Mutations at the interface between a nanobody and a streptococcal DUF6429 family protein

The surface covered by the binder lay on a DUF6429 family protein from a Streptococcus species, possibly one domain of it. It joined a greasy patch, part helix and part loop, to a more polar face of loops and strands. The binder was a nanobody of 122 residues, and both chains were numbered sequentially from their first residue.

Target sequence: MVKRSAEQAQLDLTLALMYLNRFRERLPKSWGDVKAPYQSWKDYDFDVINQLDEDALIYQSSHRAKYITLTEDGIARAKAILSELEIEDFDF

Starting nanobody: QVQLQESGGGLVQAGGSLRLSCAASGRTALILVMGWFRQAPGKEREFVAAVNKINGTTYNADSVKGRFTISRDNAKNTVSLQMNSLKPEDTAVYYCAANAPDGDDGGTRDYWGQGTQVTVSS

The two are predicted to dock like this:
Amino acid sequence: MVKRSAEQAQLDLTLALMYLNRFRERLPKSWGDVKAPYQSWKDYDFDVINQLDEDALIYQSSHRAKYITLTEDGIARAKAILSELEIEDFDF
Amino acid sequence: QVQLQESGGGLVQAGGSLRLSCAASGRTALILVMGWFRQAPGKEREFVAAVNKINGTTYNADSVKGRFTISRDNAKNTVSLQMNSLKPEDTAVYYCAANAPDGDDGGTRDYWGQGTQVTVSS
Repeated sequence: MVKRSAEQAQLDLTLALMYLNRFRERLPKSWGDVKAPYQSWKDYDFDVINQLDEDALIYQSSHRAKYITLTEDGIARAKAILSELEIEDFDF
Repeated sequence: QVQLQESGGGLVQAGGSLRLSCAASGRTALILVMGWFRQAPGKEREFVAAVNKINGTTYNADSVKGRFTISRDNAKNTVSLQMNSLKPEDTAVYYCAANAPDGDDGGTRDYWGQGTQVTVSS
């Protein structure tokens, strides 16, 4: 078995937590049933957030923003991590 | 800040087709959804179609389902609206719209283009 480094584990587990705690902003009523992309609150290590952003797994609108947006690659990576850990995925 | 520029409007006979295009510029990575609204004379602006910029899911108002198709080109920051089987009732000013964050605290706002006229004659 190949162990991942503590640094890589911190990135992976943080991304997985962002996915598990994801939400969608409610758009104005004029947009009707349109669903916004998934976002997550930015309650994690600043260096981890910046690395996930550099890796295009999340997007942050600014360093001061209280949230991030999950990218398609970020969601796919998070799902792979959940599967590897045998954690049940879910939809809202 | 996000800026939106529409093109492709014009005059067309009933049953005809038009393709509208909207180019986004500025901080386009902020955009969550993009879409089209329209406003006919004497009516309120109404939703036509939208796309989720991240996963590509599309949405259409019931009045245009089966006739209008929204598509995106994220590399060019462009969305298009293919309008087929046009009816006189489709006559309106068509506005490109985007919803994007407006600050650090999770709020968003809508950004609008200047509009392009579509006129469908009998």

On the target, Leu27, Trp31 and Val34 formed the greasy patch, met by the binder's Val33 (CDR1), Phe37 and Phe47 (framework), Ala50 (CDR2) and Asn99 (CDR3). Beside it, the binder's Asn52 and Tyr59 (both CDR2) hydrogen-bonded to the backbone of the target's Lys35. CDR3 crossed the polar face, where binder Asp104 and Asp105 formed salt bridges with target Arg64 and Lys66. Every structure and every effect on binding described here was computed, not measured. Each mutant was compared with the parent sequence, which it replaced only if predicted to bind better.

The first mutant paired L32K in CDR1 with D104G in CDR3. Versus the parent sequence, L32K + D104G was predicted to bind far worse, and it was dropped. Leu32 had rested against Pro37 of the target, while Asp104 had hydrogen-bonded to Ser62 and paired with Arg64. The mutant had no reliable modelled placement, so its new contacts could not be read. Glycine's lack of a charge to offer Arg64 may have contributed.

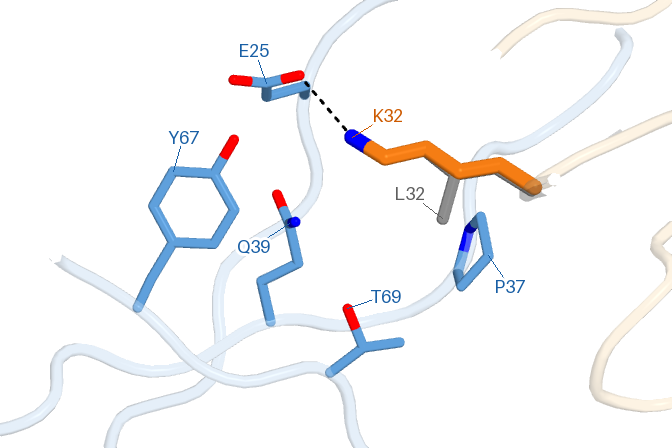
Close-up of L32K, with the old side chain in gray, the new one in orange and target residues including Glu25, Pro37 and Tyr67 in blue. The close-ups each come from a single predicted structure, whose polar contacts are dashed; a bond that most other predictions lack is treated as absent in the text.

The next mutant carried A50F in CDR2 and P101M in CDR3. Per the model, A50F + P101M probably lowered affinity for the target by a large margin, and the parent sequence stood. Ala50 had sat against Trp31 and Val34, and Pro101 against Tyr67. Again no dependable pose emerged. Phenylalanine is much larger than alanine and may have crowded the greasy patch.

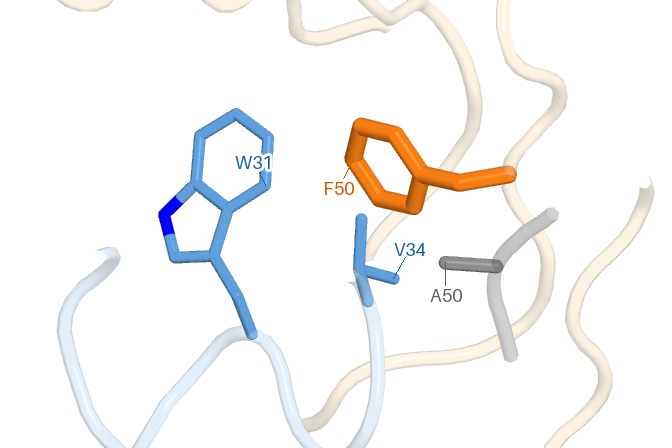
Close-up of A50F beside target residues Trp31 and Val34.

A29M in CDR1 was then combined with N52F in CDR2. With A29M + N52F, the predicted affinity of the binder for the target fell sharply, and the mutant was set aside. Ala29 had touched Tyr59; Asn52 had touched Pro37 and hydrogen-bonded to the backbone of Lys35. The mutant's placement was too uncertain to interpret, but phenylalanine's side chain could not have replaced that hydrogen bond, which may be part of the loss.

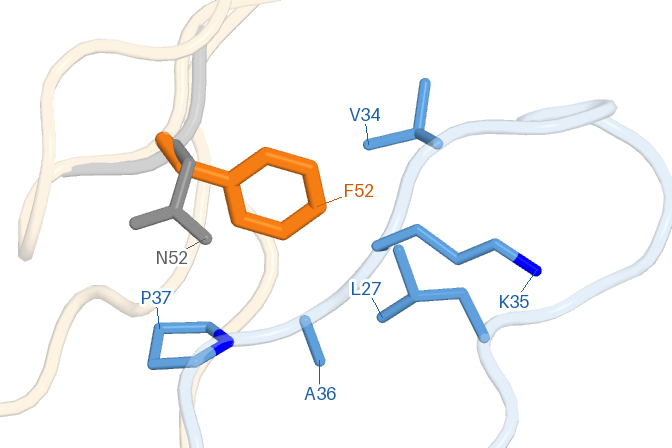
Close-up of N52F, laid onto the earlier design's pose, near target residues Lys35, Ala36 and Pro37.

L30V in CDR1 and P101R in CDR3 followed. In the comparison of L30V + P101R with the parent sequence, the mutant was predicted to bind tighter, and it became the new parent. Val30 kept only a faint contact with Ser61. Arg101 retained Tyr67 and added a salt bridge with Glu25 and a hydrogen bond to Gln39. The new pairing of opposite charges probably helped, although the two mutations were not separated.

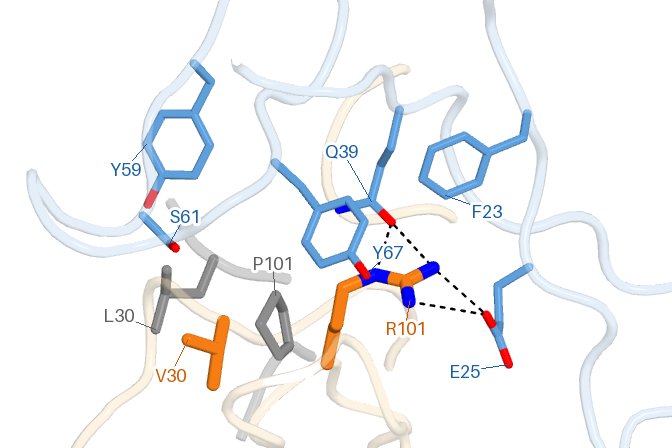
Close-up of P101R and L30V near target residues Glu25, Gln39, Ser61 and Tyr67.

Two CDR2 mutations, N52I and I54W, came next. The predicted grip of the N52I + I54W mutant on the target loosened greatly, and the parent sequence was kept. Ile52 still met Pro37 but lost the hydrogen bond to the Lys35 backbone. Trp54 kept Thr69 but exchanged Pro37 for Tyr59. The loss of a polar group at position 52 may have been costly.

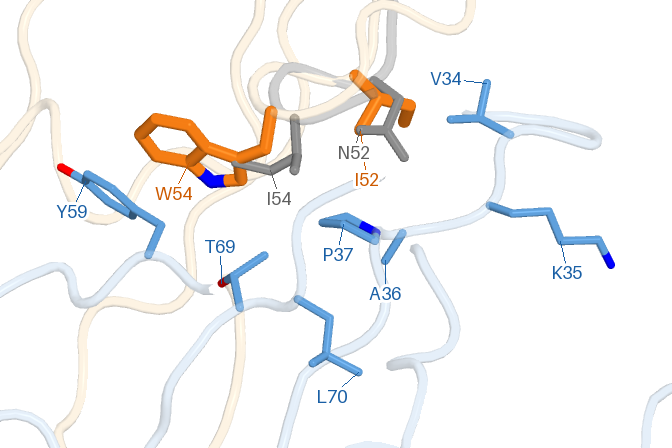
Close-up of I54W and N52I near target residues Lys35, Pro37, Tyr59 and Thr69.

In CDR3, A98F was joined to D110L. Versus the parent sequence, A98F + D110L was predicted to bind worse, and it was not adopted. Phe98 found no lasting partner on the target. Leu110 reached Pro28 and still lay against Trp31, but Asp110's hydrogen bond to Trp31 was gone. Leucine's nonpolar side chain cannot make such a bond, which may explain part of the decline.

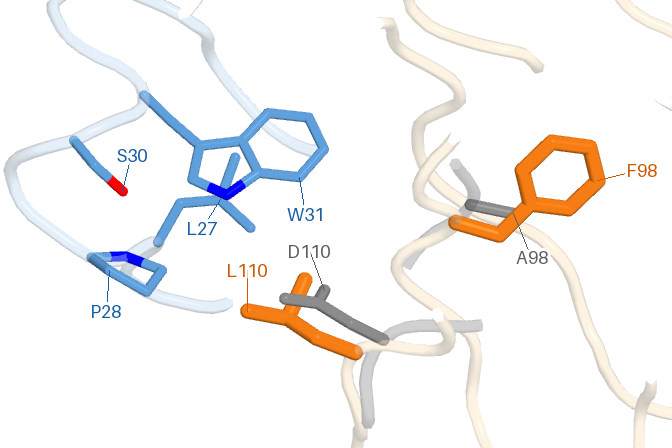
Close-up of D110L and A98F near target residues Pro28, Ser30 and Trp31.

N52M and Y59I changed two CDR2 positions together. Per the model, N52M + Y59I probably lowered affinity for the target severely, and the mutant was discarded. Both original side chains had hydrogen-bonded to the Lys35 backbone, and Tyr59 had also covered Asp33 and Val34. No trustworthy pose was obtained. Losing a polar group at 52 and an aromatic ring at 59 may both have mattered.

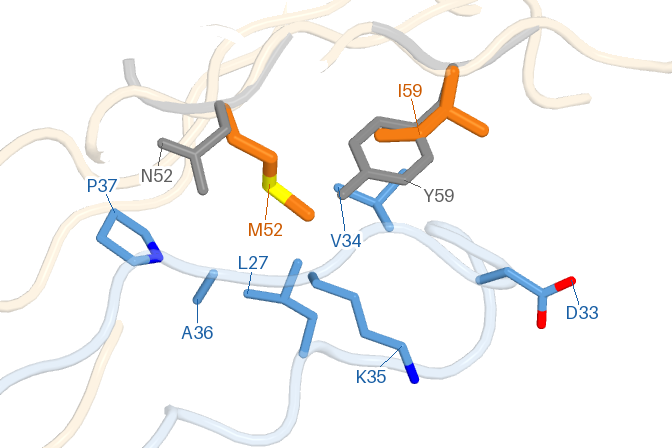
Close-up of Y59I and N52M, laid onto the earlier design's pose, near target residues Asp33, Val34, Lys35 and Pro37.

A29P and G35A were both placed in CDR1. With A29P + G35A, the predicted affinity of the binder for the target fell steeply, leaving the parent sequence in place. Ala29 had touched Ser61 and hydrogen-bonded through its backbone to Tyr59; Pro29 held neither contact steadily. Ala35 gained contact with Trp31, while Ala50 lost its own. Proline's rigid ring may have suited this stretch poorly.

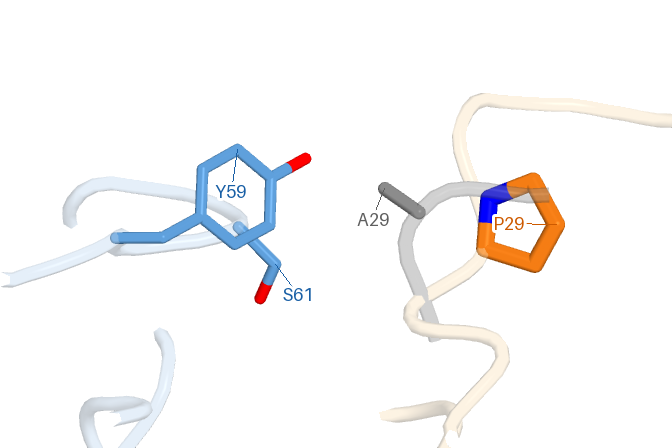
Close-up of A29P near target residues Tyr59 and Ser61.

A29G in CDR1 was tested with N55S in CDR2. In the comparison of A29G + N55S with the parent sequence, the mutant was predicted to bind tighter, and it was carried forward. Its direct contacts nevertheless shrank: Gly29 only grazed Tyr59 and Ser61, and Ser55 only grazed Glu72, which Asn55 had met more fully. Elsewhere, Asp104 regained contact with Arg64 and Ala65 and a backbone pairing with Lys66, which may account for the gain.

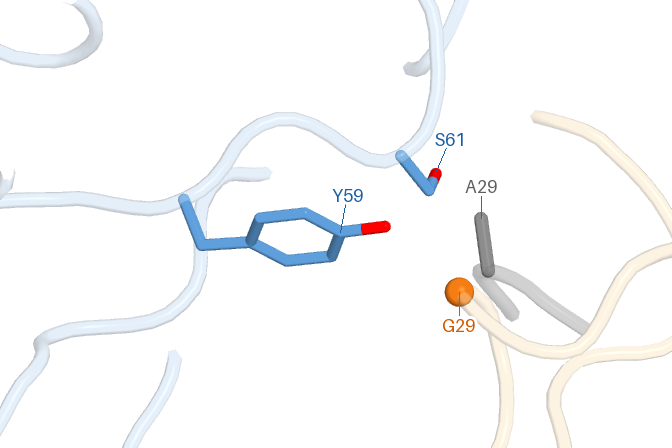
Close-up of A29G near target residues Tyr59 and Ser61.

The following mutant held Y59F in CDR2 and D110E in CDR3. The predicted grip of the Y59F + D110E mutant on the target neither tightened nor loosened, so the parent sequence stayed. Phe59 lost the hydrogen bond to the Lys35 backbone but still covered Asp33 and Val34 and now touched Lys35 too. Glu110 kept the hydrogen bond to Trp31. Retaining an aromatic ring and a negative charge, respectively, may explain the tolerance.

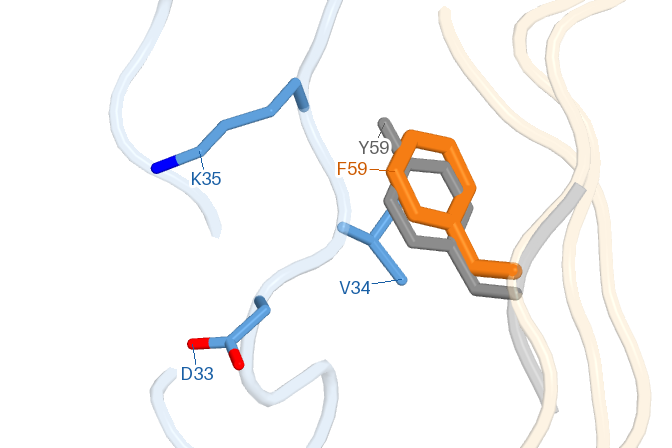
Close-up of Y59F near target residues Asp33, Val34 and Lys35.

V33T in CDR1 accompanied D104F in CDR3. Versus the parent sequence, V33T + D104F was predicted to bind far worse, and it was rejected. Thr33 kept Trp31 but lost Leu27 and Val34. Phe104 made no stable contact, whereas Asp104 had formed a salt bridge with Arg64. Thr33's more polar side chain may have suited the greasy patch less well.

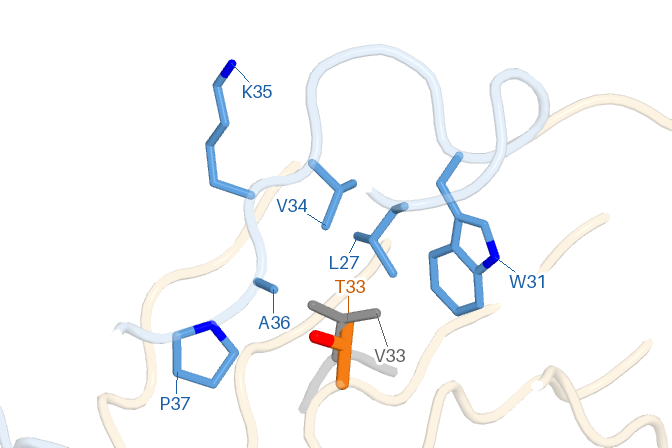
Close-up of V33T near target residues Leu27, Trp31 and Val34.

G29F in CDR1 was coupled with D105S in CDR3. Per the model, G29F + D105S probably lowered affinity for the target, and the parent sequence remained. Phe29, despite its bulk, only brushed Ser61. Ser105 only brushed Lys66, with which Asp105 had formed a salt bridge. The lost charge pairing is one plausible cause.

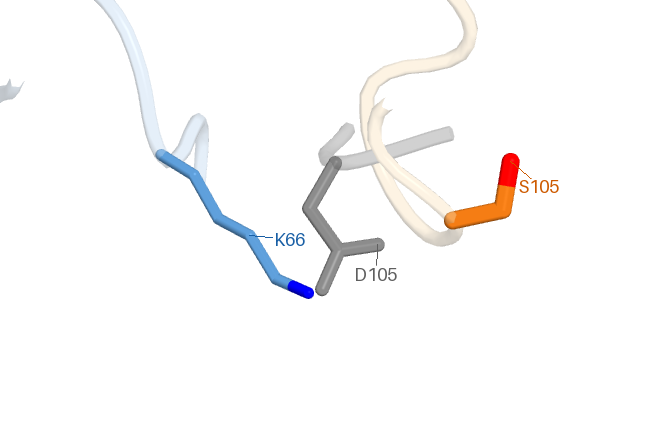
Close-up of D105S near target residue Lys66.

G29S and M34Y were both CDR1 mutations. With G29S + M34Y, the predicted affinity of the binder for the target stayed where it was, and the mutant was not carried forward. Ser29 made fuller contact with Ser61, while Tyr34, like Met34, just reached Trp31. Serine is small, which may be why position 29 accepted it.

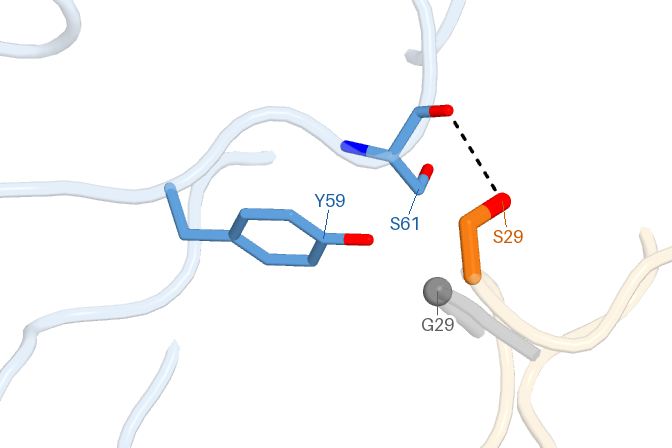
Close-up of G29S near target residues Tyr59 and Ser61.

N52V in CDR2 was paired with R101V in CDR3. In the comparison of N52V + R101V with the parent sequence, the mutant was predicted to bind much more weakly, and it was abandoned. Val52 kept Pro37 without the hydrogen bond to the Lys35 backbone. Val101 kept Tyr67 but lost the salt bridge with Glu25 and the hydrogen bond to Gln39. Valine's lack of charge and polarity probably hurt, though the shares of the two positions are unknown.

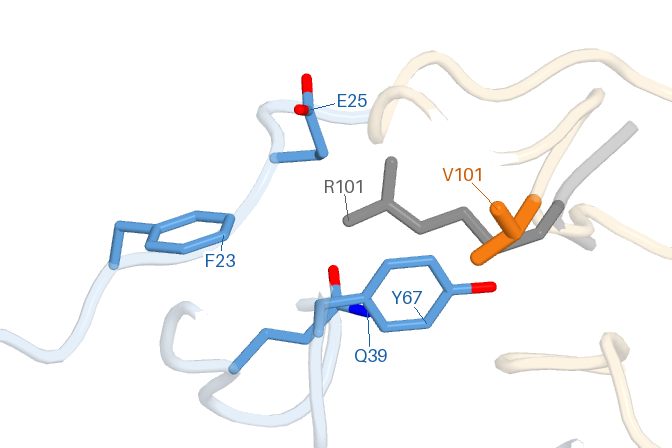
Close-up of R101V near target residues Phe23, Glu25, Gln39 and Tyr67.

N52Q in CDR2 was then tried with D110T in CDR3. The predicted grip of the N52Q + D110T mutant on the target loosened, and the parent sequence was retained. Gln52 kept Pro37 and the Lys35 backbone and added a hydrogen bond to that of Ala36; Thr110 preserved both kinds of contact with Trp31. The mutated positions' own contacts therefore do not explain the decline. Contacts lost elsewhere, from Ile54 to Pro37 and from Asp104 to Arg64 and Ala65, may have contributed.

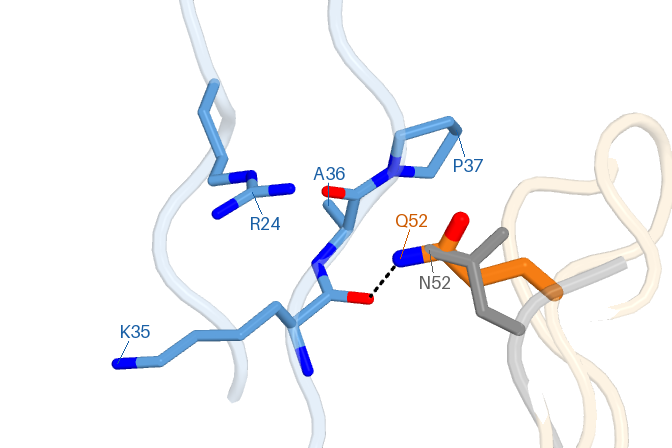
Close-up of N52Q near target residues Arg24, Lys35, Ala36 and Pro37.

Y59W in CDR2 was combined with T108P in CDR3. Versus the parent sequence, Y59W + T108P was predicted to bind equally well, and so did not replace it. Trp59 hydrogen-bonded to the backbone of Asp33 instead of Lys35 and covered Asp33, Val34 and Lys35. Pro108 stayed against Glu25, as Thr108 had. The preserved aromatic surface at 59 may explain the even result.

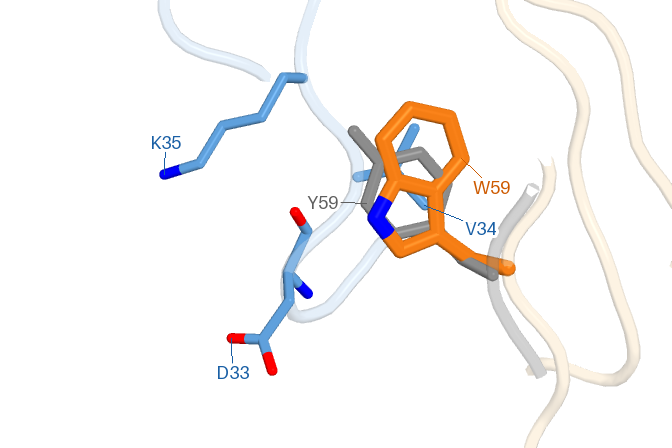
Close-up of Y59W near target residues Asp33, Val34 and Lys35.

N52K and Y59H again altered CDR2 twice. Per the model, N52K + Y59H probably lowered affinity for the target by a wide margin, and the mutant was dropped. Lys52 still hydrogen-bonded to the Lys35 backbone but lost Pro37 and lay near the like charge of Arg24. His59 kept Val34 but not Asp33 or the Lys35 backbone. Charge repulsion at 52 may have contributed.

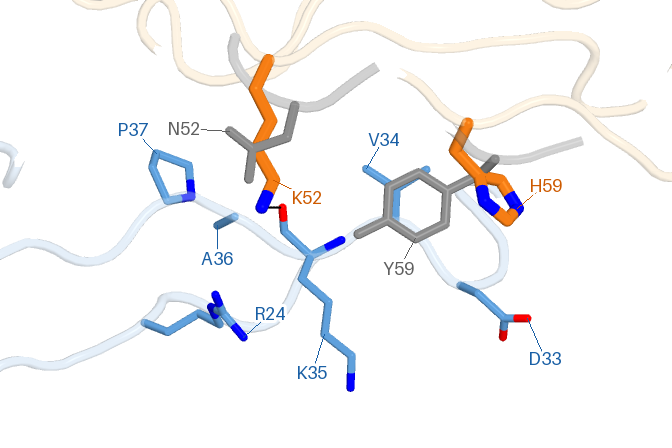
Close-up of N52K and Y59H near target residues Arg24, Asp33, Val34 and Lys35.

V30G in CDR1 was joined to G103D in CDR3. With V30G + G103D, the predicted affinity of the binder for the target rose, and the mutant became the parent sequence. Gly30 hydrogen-bonded through its backbone to Ser61. Asp103 hydrogen-bonded to Ser61, Ser62 and Tyr67, touched Ala65 and paired through its backbone with Lys66, where Gly103 had only skimmed Tyr67. Asp104 lost its contacts with Arg64 and Ala65. The polar side chain gained at 103 probably outweighed that loss.

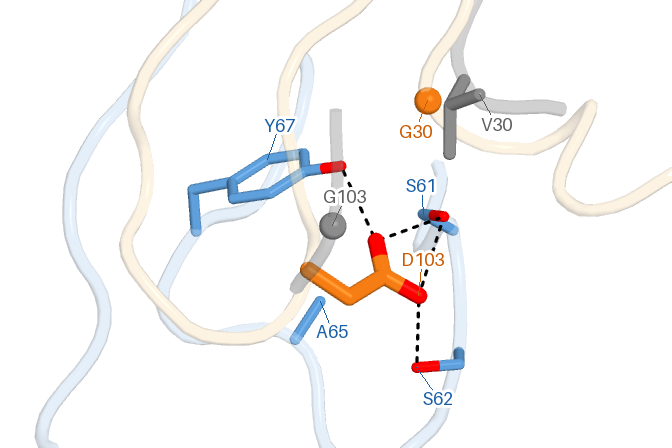
Close-up of G103D and V30G near target residues Ser61, Ser62, Ala65 and Tyr67.

This last mutant was the best design overall. It combined A29G, L30G, N55S, P101R and G103D, and was predicted to bind far better than the starting nanobody.

Final nanobody: QVQLQESGGGLVQAGGSLRLSCAASGRTGGILVMGWFRQAPGKEREFVAAVNKISGTTYNADSVKGRFTISRDNAKNTVSLQMNSLKPEDTAVYYCAANARDDDDGGTRDYWGQGTQVTVSS

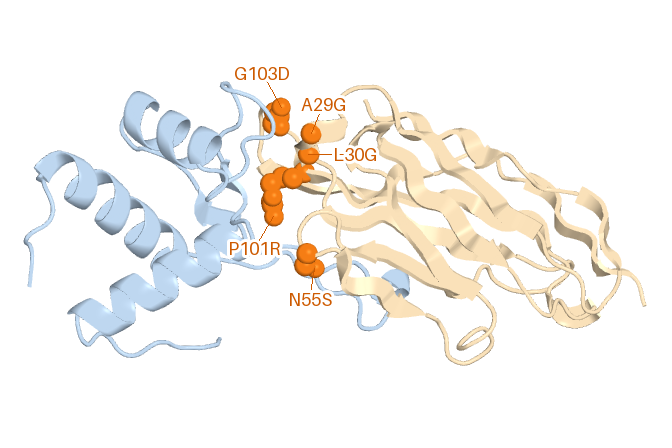
The whole final complex, with the target in pale blue, the binder in pale orange and the side chains that differ from the start as orange spheres.

Taken together, the predictions favored a binder that joined a greasy centre to a polar, charged rim. Around the target's Leu27, Trp31 and Val34, they favored keeping Val33 and the small Ala50, together with Phe37 and Phe47, which were never varied. Position 59 favored a broad aromatic side chain: phenylalanine and tryptophan matched tyrosine, whereas isoleucine and histidine appeared only in much weaker mutants that also changed position 52.

Asparagine was the safest choice at 52. All six replacements fell in weaker mutants, including two that kept the hydrogen bond to the Lys35 backbone, so that bond alone was not enough. Each had a partner mutation, however, and none was tested alone. At 110, aspartate or glutamate was favored to hydrogen-bond with Trp31; leucine and threonine occurred only in weaker combinations.

Along the rim, the predictions favored arginine at 101 to meet Glu25, Gln39 and Tyr67, and aspartate at 103 to meet Ser61, Ser62 and Tyr67, though both arrived alongside changes at position 30. Aspartate also seemed worth keeping at 104 and 105, but with less certainty: replacements were tested only in combination, and the best design no longer showed Asp104 against Arg64. Near Tyr59 and Ser61, glycine was favored at 29 and 30, with serine tolerated at 29. The patterns to avoid, each seen only in combination, were bulk or proline at 29, a large side chain at 50, uncharged side chains at 101, and positive charge at 52 near Arg24.